The target was the antibiotic biosynthesis monooxygenase from Variovorax.

Target sequence: MPPSLKSLGSAESALRANHHVIVVKLPIKAGCEDFFLARMAPVVEASQIEPGVLIYQLHRGTEDASEFVTYGLFTDHNAFEQHLNSAHVSNWLAGSSAWLAAPMVVSHYALHDAA

Starting antibody Fv, numbered sequentially along each of its heavy and light chains: VH: QVQLVQSGAEVKKPGSSVKVSCKASGYTFTSYYIHWVRQAPGQGLEWIGYIDPSDGDTEYNQKFKDKATITADESTNTAYMELSSLRSEDTAVYYCARRISFHDYWGQGTLVTVSS VL: DIQMTQSPSTLSASVGDRVTITCSASSSVGVLHWYQQKPGKAPKLLIYTNFSPESGVPARFSGSGSGTEFTLTISSLQPDDFATYYCHQSLNNLWTFGQGTKVEVK

Structure prediction before any mutation:
Amino acid sequence: MPPSLKSLGSAESALRANHHVIVVKLPIKAGCEDFFLARMAPVVEASQIEPGVLIYQLHRGTEDASEFVTYGLFTDHNAFEQHLNSAHVSNWLAGSSAWLAAPMVVSHYALHDAA
Amino acid sequence: QVQLVQSGAEVKKPGSSVKVSCKASGYTFTSYYIHWVRQAPGQGLEWIGYIDPSDGDTEYNQKFKDKATITADESTNTAYMELSSLRSEDTAVYYCARRISFHDYWGQGTLVTVSS
Amino acid sequence: DIQMTQSPSTLSASVGDRVTITCSASSSVGVLHWYQQKPGKAPKLLIYTNFSPESGVPARFSGSGSGTEFTLTISSLQPDDFATYYCHQSLNNLWTFGQGTKVEVK
Repeated sequence: MPPSLKSLGSAESALRANHHVIVVKLPIKAGCEDFFLARMAPVVEASQIEPGVLIYQLHRGTEDASEFVTYGLFTDHNAFEQHLNSAHVSNWLAGSSAWLAAPMVVSHYALHDAA
Repeated sequence: QVQLVQSGAEVKKPGSSVKVSCKASGYTFTSYYIHWVRQAPGQGLEWIGYIDPSDGDTEYNQKFKDKATITADESTNTAYMELSSLRSEDTAVYYCARRISFHDYWGQGTLVTVSS
Repeated sequence: DIQMTQSPSTLSASVGDRVTITCSASSSVGVLHWYQQKPGKAPKLLIYTNFSPESGVPARFSGSGSGTEFTLTISSLQPDDFATYYCHQSLNNLWTFGQGTKVEVK
């Protein structure tokens, strides 16, 4: 009998219990949005191929076009820590005062298994 | 409600061993590494090593490679650190820790005293 | 193999002083953290590099720097701030602490 989708679903569900969602709010200085987007594009591309990064997306505010968020799904919190330590993220952070209007706000989430 | 609760203080003689426990609650034990850190009286923080509870993978500070053994038990959500061949200079407070960005979780510390 | 060197090792200061503590890494690190520790207590995270201070951390604490040179600043020292401060790096999950800076009453 081949492994069932139910069996794979159970193993995948157990792995997802460790998954770590990070949402980062990025308030951008008025007039720096295009500069920010140019600097952020290679960070998004490099982040999407990191081994512990399952999803990494940049979103722009629909009510405030100078507000952005990143949504990141990581295999665990350790993967997020190493994402921050990567050259592409750490170099971006080092220059970030040029386009950030205020400090980034980082929020952490885990899967909520609602019945 | 994340908590790391360590075993109580120990007084040991030179040459013996001690095993310190760190019981985790309030989170998925296998999702985060457990690090061990010591602090000798009046001294700074020294990293000992870590364990990945999901597969038992460990790394050690070279200084402690022949001194410490870190293990984990998923069934009890508990990490352990064993110190062997104790000497007086191993007298210290030993902490377990789990890091998350803006929220660290540290055990209360375990004082190990080695005296003859 | 990354060494973290803090300066100064001890600092005497008065309430209201601006306090600056530096941390130098032997090679480039990604992000750097700052901890506060009071006697008999576990270390407490203050600054997670380039992010806002943790909730409940007073605004007088700030961190700056990148690469190999990092600074913790207390803009106006308060009685609660007399403590020991450590920088901390976590590149490749290999933790390194600075030797500590004790801030004591003058």

All structures and changes in binding described here were predicted by computation, and none was measured.

## Step 1: heavy S101T, light F51I/L91P

In the starting design, heavy Ser101 hydrogen-bonded to target His77 and His108. Light Phe51 lay against target Leu84, Leu93 and Met104, and light Leu91 against target Asn85. Replacing all three gave a variant that ranked lower than the start, with no reliable pose. Isoleucine may have covered the hydrophobic patch less well than phenylalanine, but the three effects could not be separated.

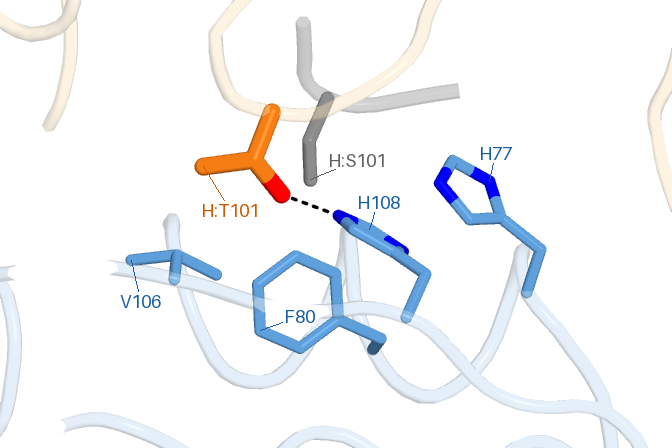
Heavy S101T, with the old side chain gray, the new one orange, and target His77, Phe80, Val106 and His108 blue. These views use one predicted model apiece and draw its polar contacts as dashes; the text counts only contacts that most of the models share.

## Step 2: heavy R99Y/S101D, light N93P

Besides heavy Ser101, this step replaced heavy Arg99, which formed a salt bridge with target Glu81, and light Asn93, which hydrogen-bonded to target Asn78 and Gln82. The combination was predicted to be severely damaging. Its contacts were uncertain, but removing a positive charge and adding a negative one near target Glu81 plausibly turned attraction into repulsion.

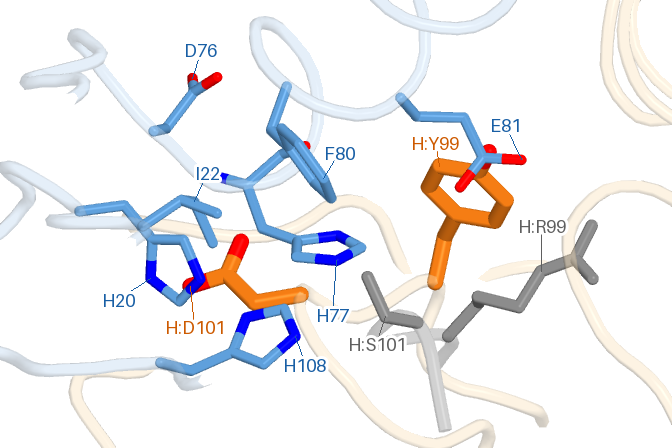
Heavy R99Y/S101D laid onto the earlier pose, near target His77, Glu81 and His108.

## Step 3: light L91K

Light Leu91, the CDR-L3 residue resting on target Asn85, became lysine. The variant ranked far lower than the start and could not be placed with confidence. A charged side chain was apparently costly in these surroundings, although no contacts were available to show why.

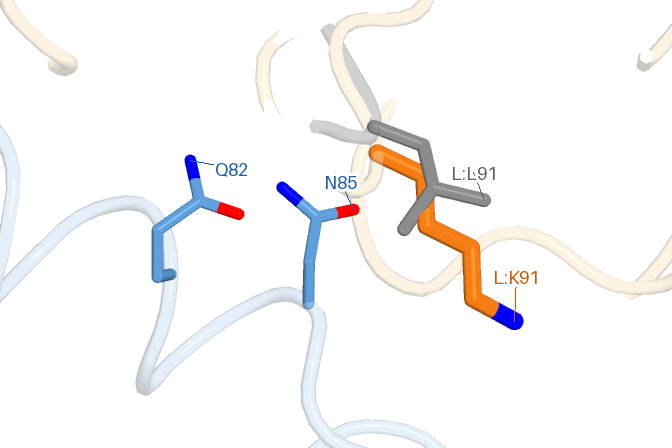
Light L91K beside target Gln82 and Asn85.

## Step 4: heavy S101L, light N50D/S90Y

Each replaced residue had made hydrogen bonds: heavy Ser101 to target His77 and His108, light Asn50 to the backbone of target Leu93, and light Ser90 to target Glu81, Gln82 and Asn85. The result was inferior to the start by the score. No dependable pose emerged, so disruption of these polar contacts was only a possible cause.

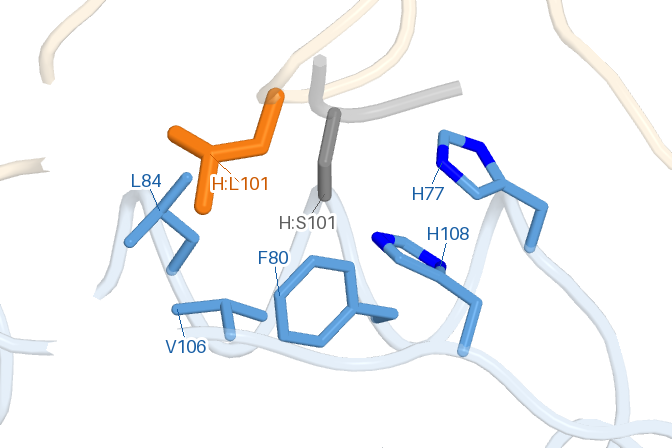
Heavy S101L among target His77, Phe80, Leu84 and His108.

## Step 5: heavy Y33P

Proline replaced heavy Tyr33, which packed against target Asn78 from CDR-H1. This single substitution was predicted to be highly damaging, and it left the pose unresolved. Proline lacks both the aromatic ring and a backbone NH, so it may have removed the packing and distorted the loop.

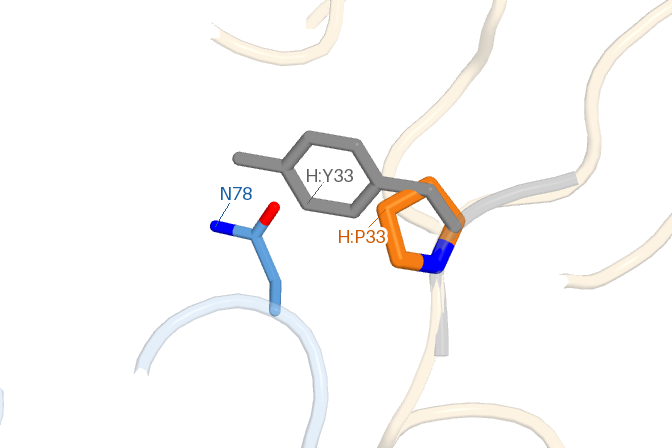
Heavy Y33P laid onto the earlier pose, beside target Asn78.

## Step 6: light S52Q/L91K

The lysine substitution beside target Asn85 was now paired with a change at light Ser52, a CDR-L2 residue that grazed target Pro103 and Met104. The pair ranked lower, and the start remained the running best. Light Lys91 packed against target Asn85, while light Gln52 brushed target Met104 and Val105. The loss was smaller than with L91K alone, suggesting that glutamine partly compensated.

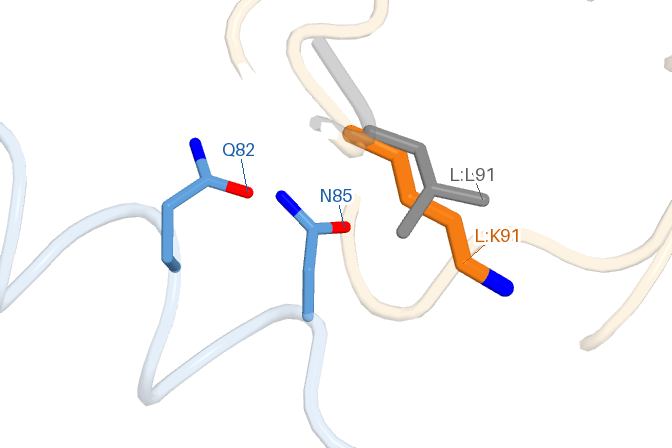
Light L91K with target Gln82 and Asn85.

## Step 7: light N50F/S52Q

Light S52Q was next combined with replacement of light Asn50, which touched target Leu93 and hydrogen-bonded to its backbone. The pair was predicted to be advantageous and became the running best.

The pose shifted. Light Phe50 lay against target Leu93 and light Gln52 against target Val105, and both formed backbone-to-backbone hydrogen bonds with target Met104. Heavy Tyr33 gained hydrogen bonds to target Asn78 and Gln82, although some contacts elsewhere were lost. An aromatic ring probably suited the nonpolar leucine and helped align CDR-L2 with the target strand, but the gain belonged to the pair.

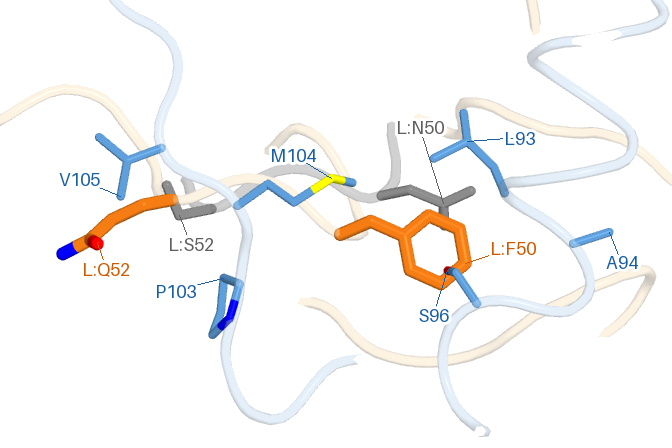
Light N50F/S52Q with target Leu93, Met104 and Val105.

## Step 8: heavy D52T, light F51V

Heavy Asp52 in CDR-H2 scarcely reached target Asn78, whereas light Phe51 contacted target Leu84, Leu93, Met104 and Val106. The double substitution ranked lower than the running best. Heavy Thr52 remained peripheral, and light Val51 kept only the contact with target Val106. The likelier cause was that valine was too small to span the hydrophobic patch.

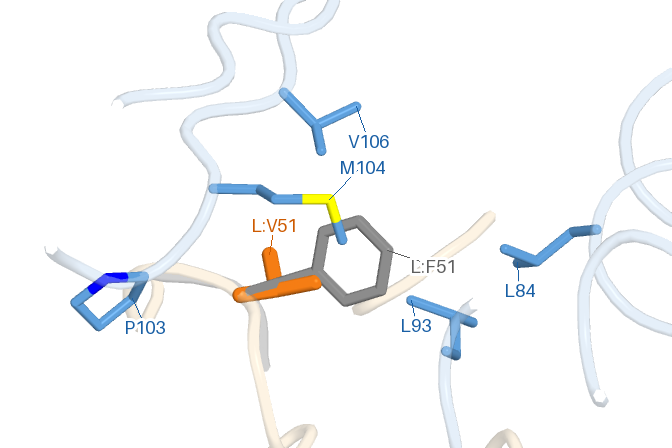
Light F51V facing target Leu84, Leu93, Met104 and Val106.

## Step 9: heavy Y32Q/I100E, light G30L

Heavy Tyr32 rested on target His77, heavy Ile100 skimmed target His77 and Glu81, and light Gly30 lightly touched target Ser90 and Leu93. Their replacement was far inferior by the score and gave no trustworthy pose. Lost aromatic packing, a new carboxylate near target Glu81 and crowding at the former glycine were all possible causes.

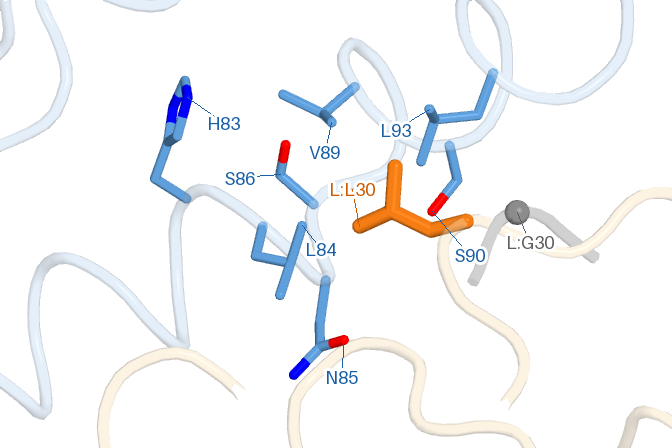
Light G30L laid onto the earlier pose, near target Asn85, Ser90 and Leu93.

## Step 10: heavy S31V/F102K, light S90R

Heavy Ser31 hydrogen-bonded to target Asn18 and Asn78, and light Ser90 to target Asn85, while heavy Phe102 made marginal contact with target Val106 and His108. The triple variant ranked far below the running best. Its placement was uncertain, but valine has no hydroxyl to offer, and two long cationic side chains may have been hard to accommodate.

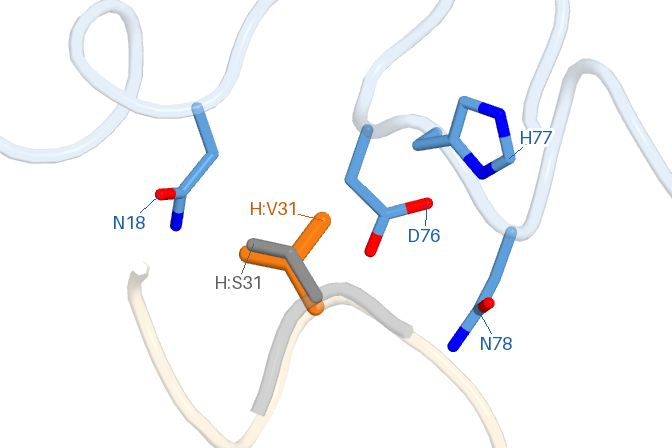
Heavy S31V laid onto the earlier pose, near target Asn18 and Asn78.

## Step 11: light V29I

Light Val29 in CDR-L1, only just in contact with target Ala94, was lengthened by one carbon. The variant was superior by the score, and isoleucine was carried forward with light Phe50 and Gln52.

Light Ile29 itself merely grazed target Ser90 and Ala94. However, light Gly30 gained backbone hydrogen bonding to target Ser90, and light Val31 moved its packing from target Leu84 to that serine. The benefit was probably indirect, arising from better seating of the loop.

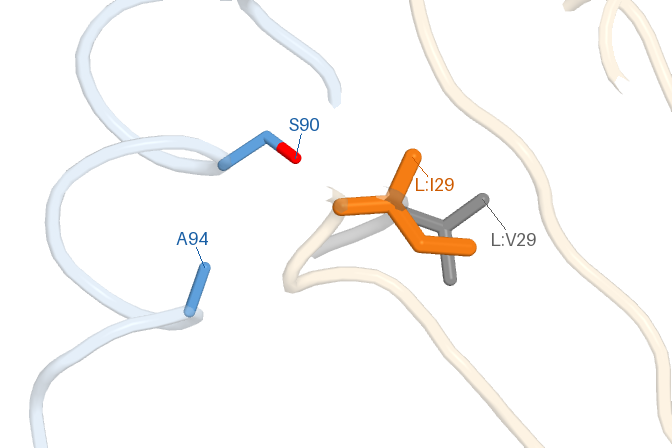
Light V29I beside target Ser90 and Ala94.

## Step 12: heavy Y32S/S101A, light L91D

Heavy Tyr32 lay on target His77, and heavy Ser101 now hydrogen-bonded to target His77 and Glu81 and touched Phe80. Light Leu91 loosely bordered target Asn85 and its neighbours. The three substitutions were predicted to be strongly damaging, and no clear pose was found. Removing both a ring and a hydroxyl from around target His77 may have contributed.

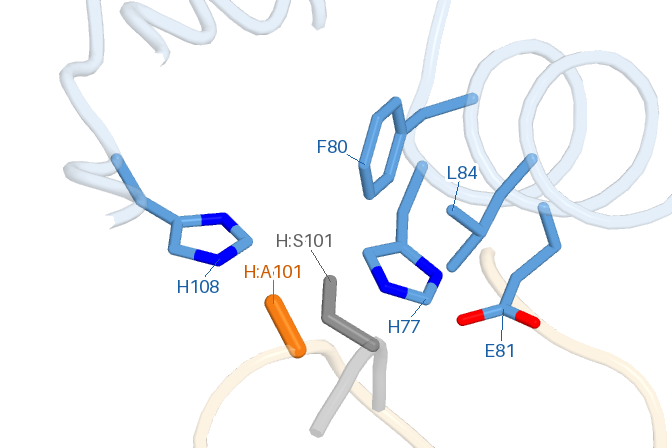
Heavy S101A laid onto the earlier pose, near target His77, Phe80 and Glu81.

## Step 13: heavy S101G/F102Y, light G30S

Heavy Ser101 was changed along with heavy Phe102, which now packed against target Phe80, Leu84 and Val106, and light Gly30, whose backbone bonded to target Ser90. The variant ranked far lower.

Heavy Gly101 held no lasting contact, and heavy Tyr102 only brushed target His108. Light Ser30 hydrogen-bonded to target Leu84, Asn85 and Ser90, but these bonds apparently could not offset the disengagement of CDR-H3. Glycine's flexibility or tyrosine's hydroxyl at a nonpolar site might have displaced that loop.

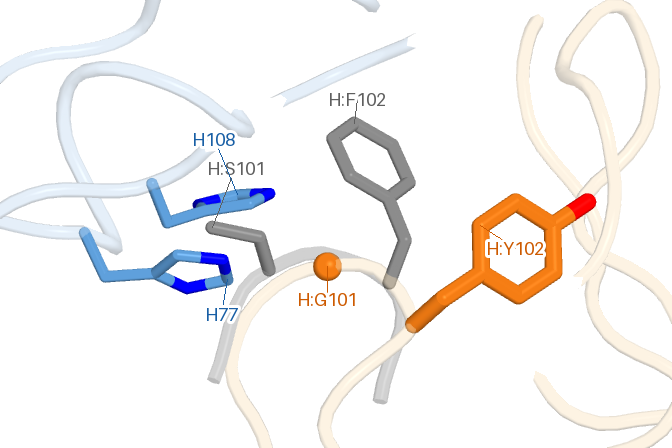
Heavy S101G/F102Y near target His77 and His108, with the old binder laid onto the new pose.

## Step 14: light I29V/F50N

Two starting residues were restored, replacing light Ile29 near target Ser90 and Ala94, and light Phe50 on target Leu93 and Met104. The reversion was far inferior to the running best by the score. Neither restored residue kept a stable contact, and heavy Tyr33 lost its hydrogen bonds to target Asn78 and Gln82. The two larger residues therefore seemed to help position the whole Fv.

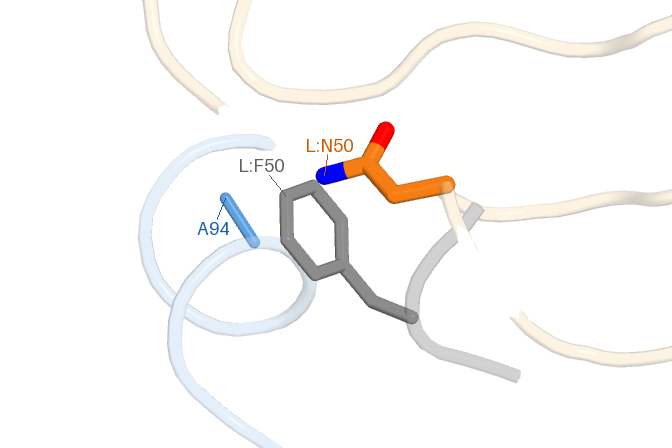
Light F50N and target Ala94, with the old binder laid onto the new pose.

## Step 15: heavy Y33D, light I29V/Q52S

Heavy Tyr33 packed against target Asn78 and Glu81 and hydrogen-bonded to Gln82. Light Ile29 bordered target Ser90 and Ala94, and light Gln52 engaged target Met104 and Val105. Changing all three was predicted to be very damaging.

Heavy Asp33 bonded only to target Asn78. Light Ser52 kept the backbone bond to target Met104 but lost the packing on Val105. Light Val29 remained marginal, while light Gly30 and Val31 lost the contacts gained in step 11. Several losses probably added together.

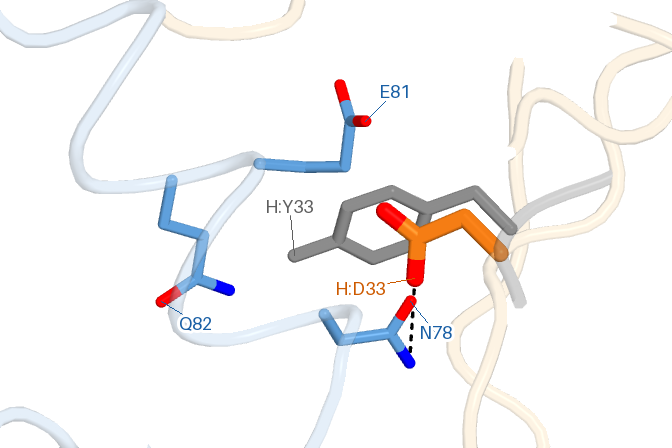
Heavy Y33D with target Asn78, Glu81 and Gln82.

## Step 16: light Y48E/S90L/L91K

Light Tyr48, a framework residue, lay against target Leu84. Light Ser90 hydrogen-bonded to target Asn85, which light Leu91 only grazed. The triple variant ranked higher and became the running best.

In a shifted pose, light Leu90 packed against target Glu81 and made a backbone hydrogen bond to target Gln82. Light Lys91 rested on target Asn85, and light Glu48 had no persistent contact. Heavy Tyr32 gained packing on target His20, although heavy Tyr33 lost hydrogen bonds and heavy Asp52 approached the like-charged target Asp76.

Long side chains can pack against the carbon atoms of polar residues, which may have favored the new arrangement. No single substitution could be credited, and comparison with steps 3 and 6 suggested that the effect of lysine depended on its context.

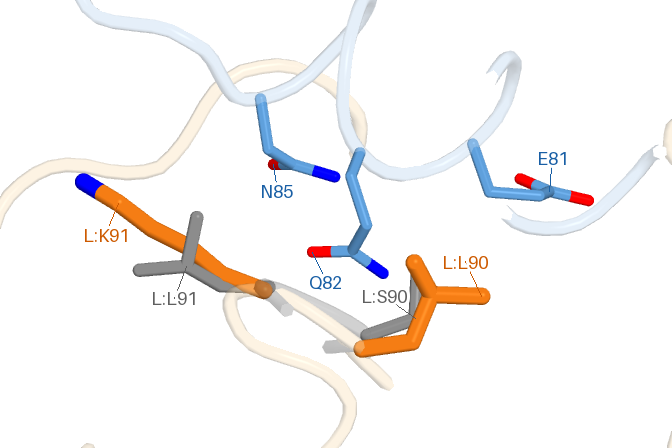
Light S90L/L91K with target Glu81, Gln82 and Asn85, the old binder laid onto the new pose.

## Step 17: light L90Q

Light Leu90, in contact with target Glu81 and Gln82, became glutamine. The substitution was predicted to be damaging and was not kept. Light Gln90 packed against and hydrogen-bonded to target Asn85, and the pose shifted again, taking heavy Tyr32 off target His20. Like serine before it, the polar residue engaged target Asn85, suggesting that leucine's nonpolar packing supported the better-ranked pose.

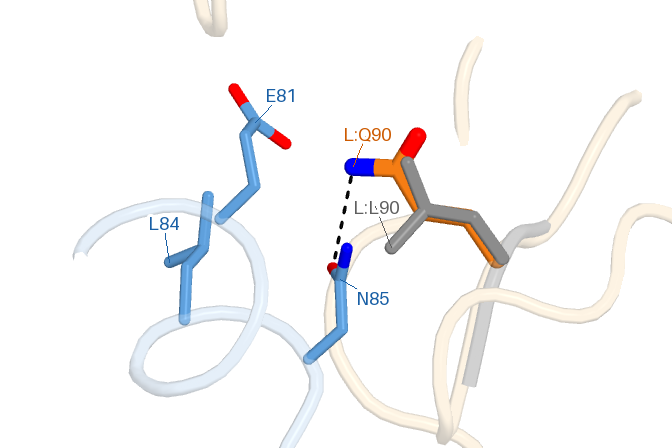
Light L90Q with target Glu81, Leu84 and Asn85, the old binder laid onto the new pose.

## What the predictions favored

The best design was that of step 16, which ranked far higher than the start and had a confidently predicted interface. It carried light V29I/Y48E/N50F/S52Q/S90L/L91K and an unchanged heavy chain.

Final sequence: VH: QVQLVQSGAEVKKPGSSVKVSCKASGYTFTSYYIHWVRQAPGQGLEWIGYIDPSDGDTEYNQKFKDKATITADESTNTAYMELSSLRSEDTAVYYCARRISFHDYWGQGTLVTVSS VL: DIQMTQSPSTLSASVGDRVTITCSASSSIGVLHWYQQKPGKAPKLLIETFFQPESGVPARFSGSGSGTEFTLTISSLQPDDFATYYCHQLKNNLWTFGQGTKVEVK

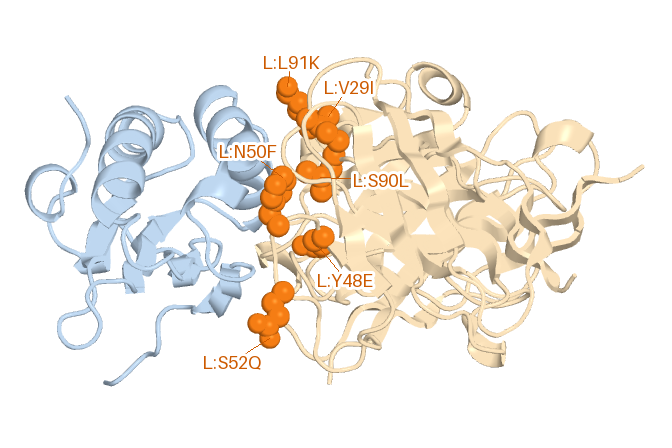
The whole final complex, with the target pale blue, the binder pale orange and side chains that differ from the start as orange spheres.

The predictions favored aromatic residues at light 50 and 51 over the hydrophobic patch of target Leu84, Leu93, Met104 and Val106, with light Gln52 lying along the target strand at Met104 and Val105. Isoleucine was preferred to valine at light 29, next to a glycine whose backbone bonded to target Ser90. Leucine was preferred to glutamine at light 90, against target Glu81, while light Asn93 supplied hydrogen bonds to target Asn78 and Gln82.

On the heavy chain, the favored designs retained aromatic Tyr32 and Tyr33 against target His77 and Asn78, and cationic Arg99 opposite target Glu81. They also kept small, polar heavy Ser101 between hydrophobic Ile100 and Phe102. Most of these positions were varied only in combination, so their individual importance remained an inference.

The predictions disfavored variants that put proline in contact loops, shrank the contacting aromatics in those loops, replaced heavy Ser101 or added acidic residues to CDR-H3 near target Glu81. Light Lys91 appeared in an improved design only together with light Glu48 and Leu90.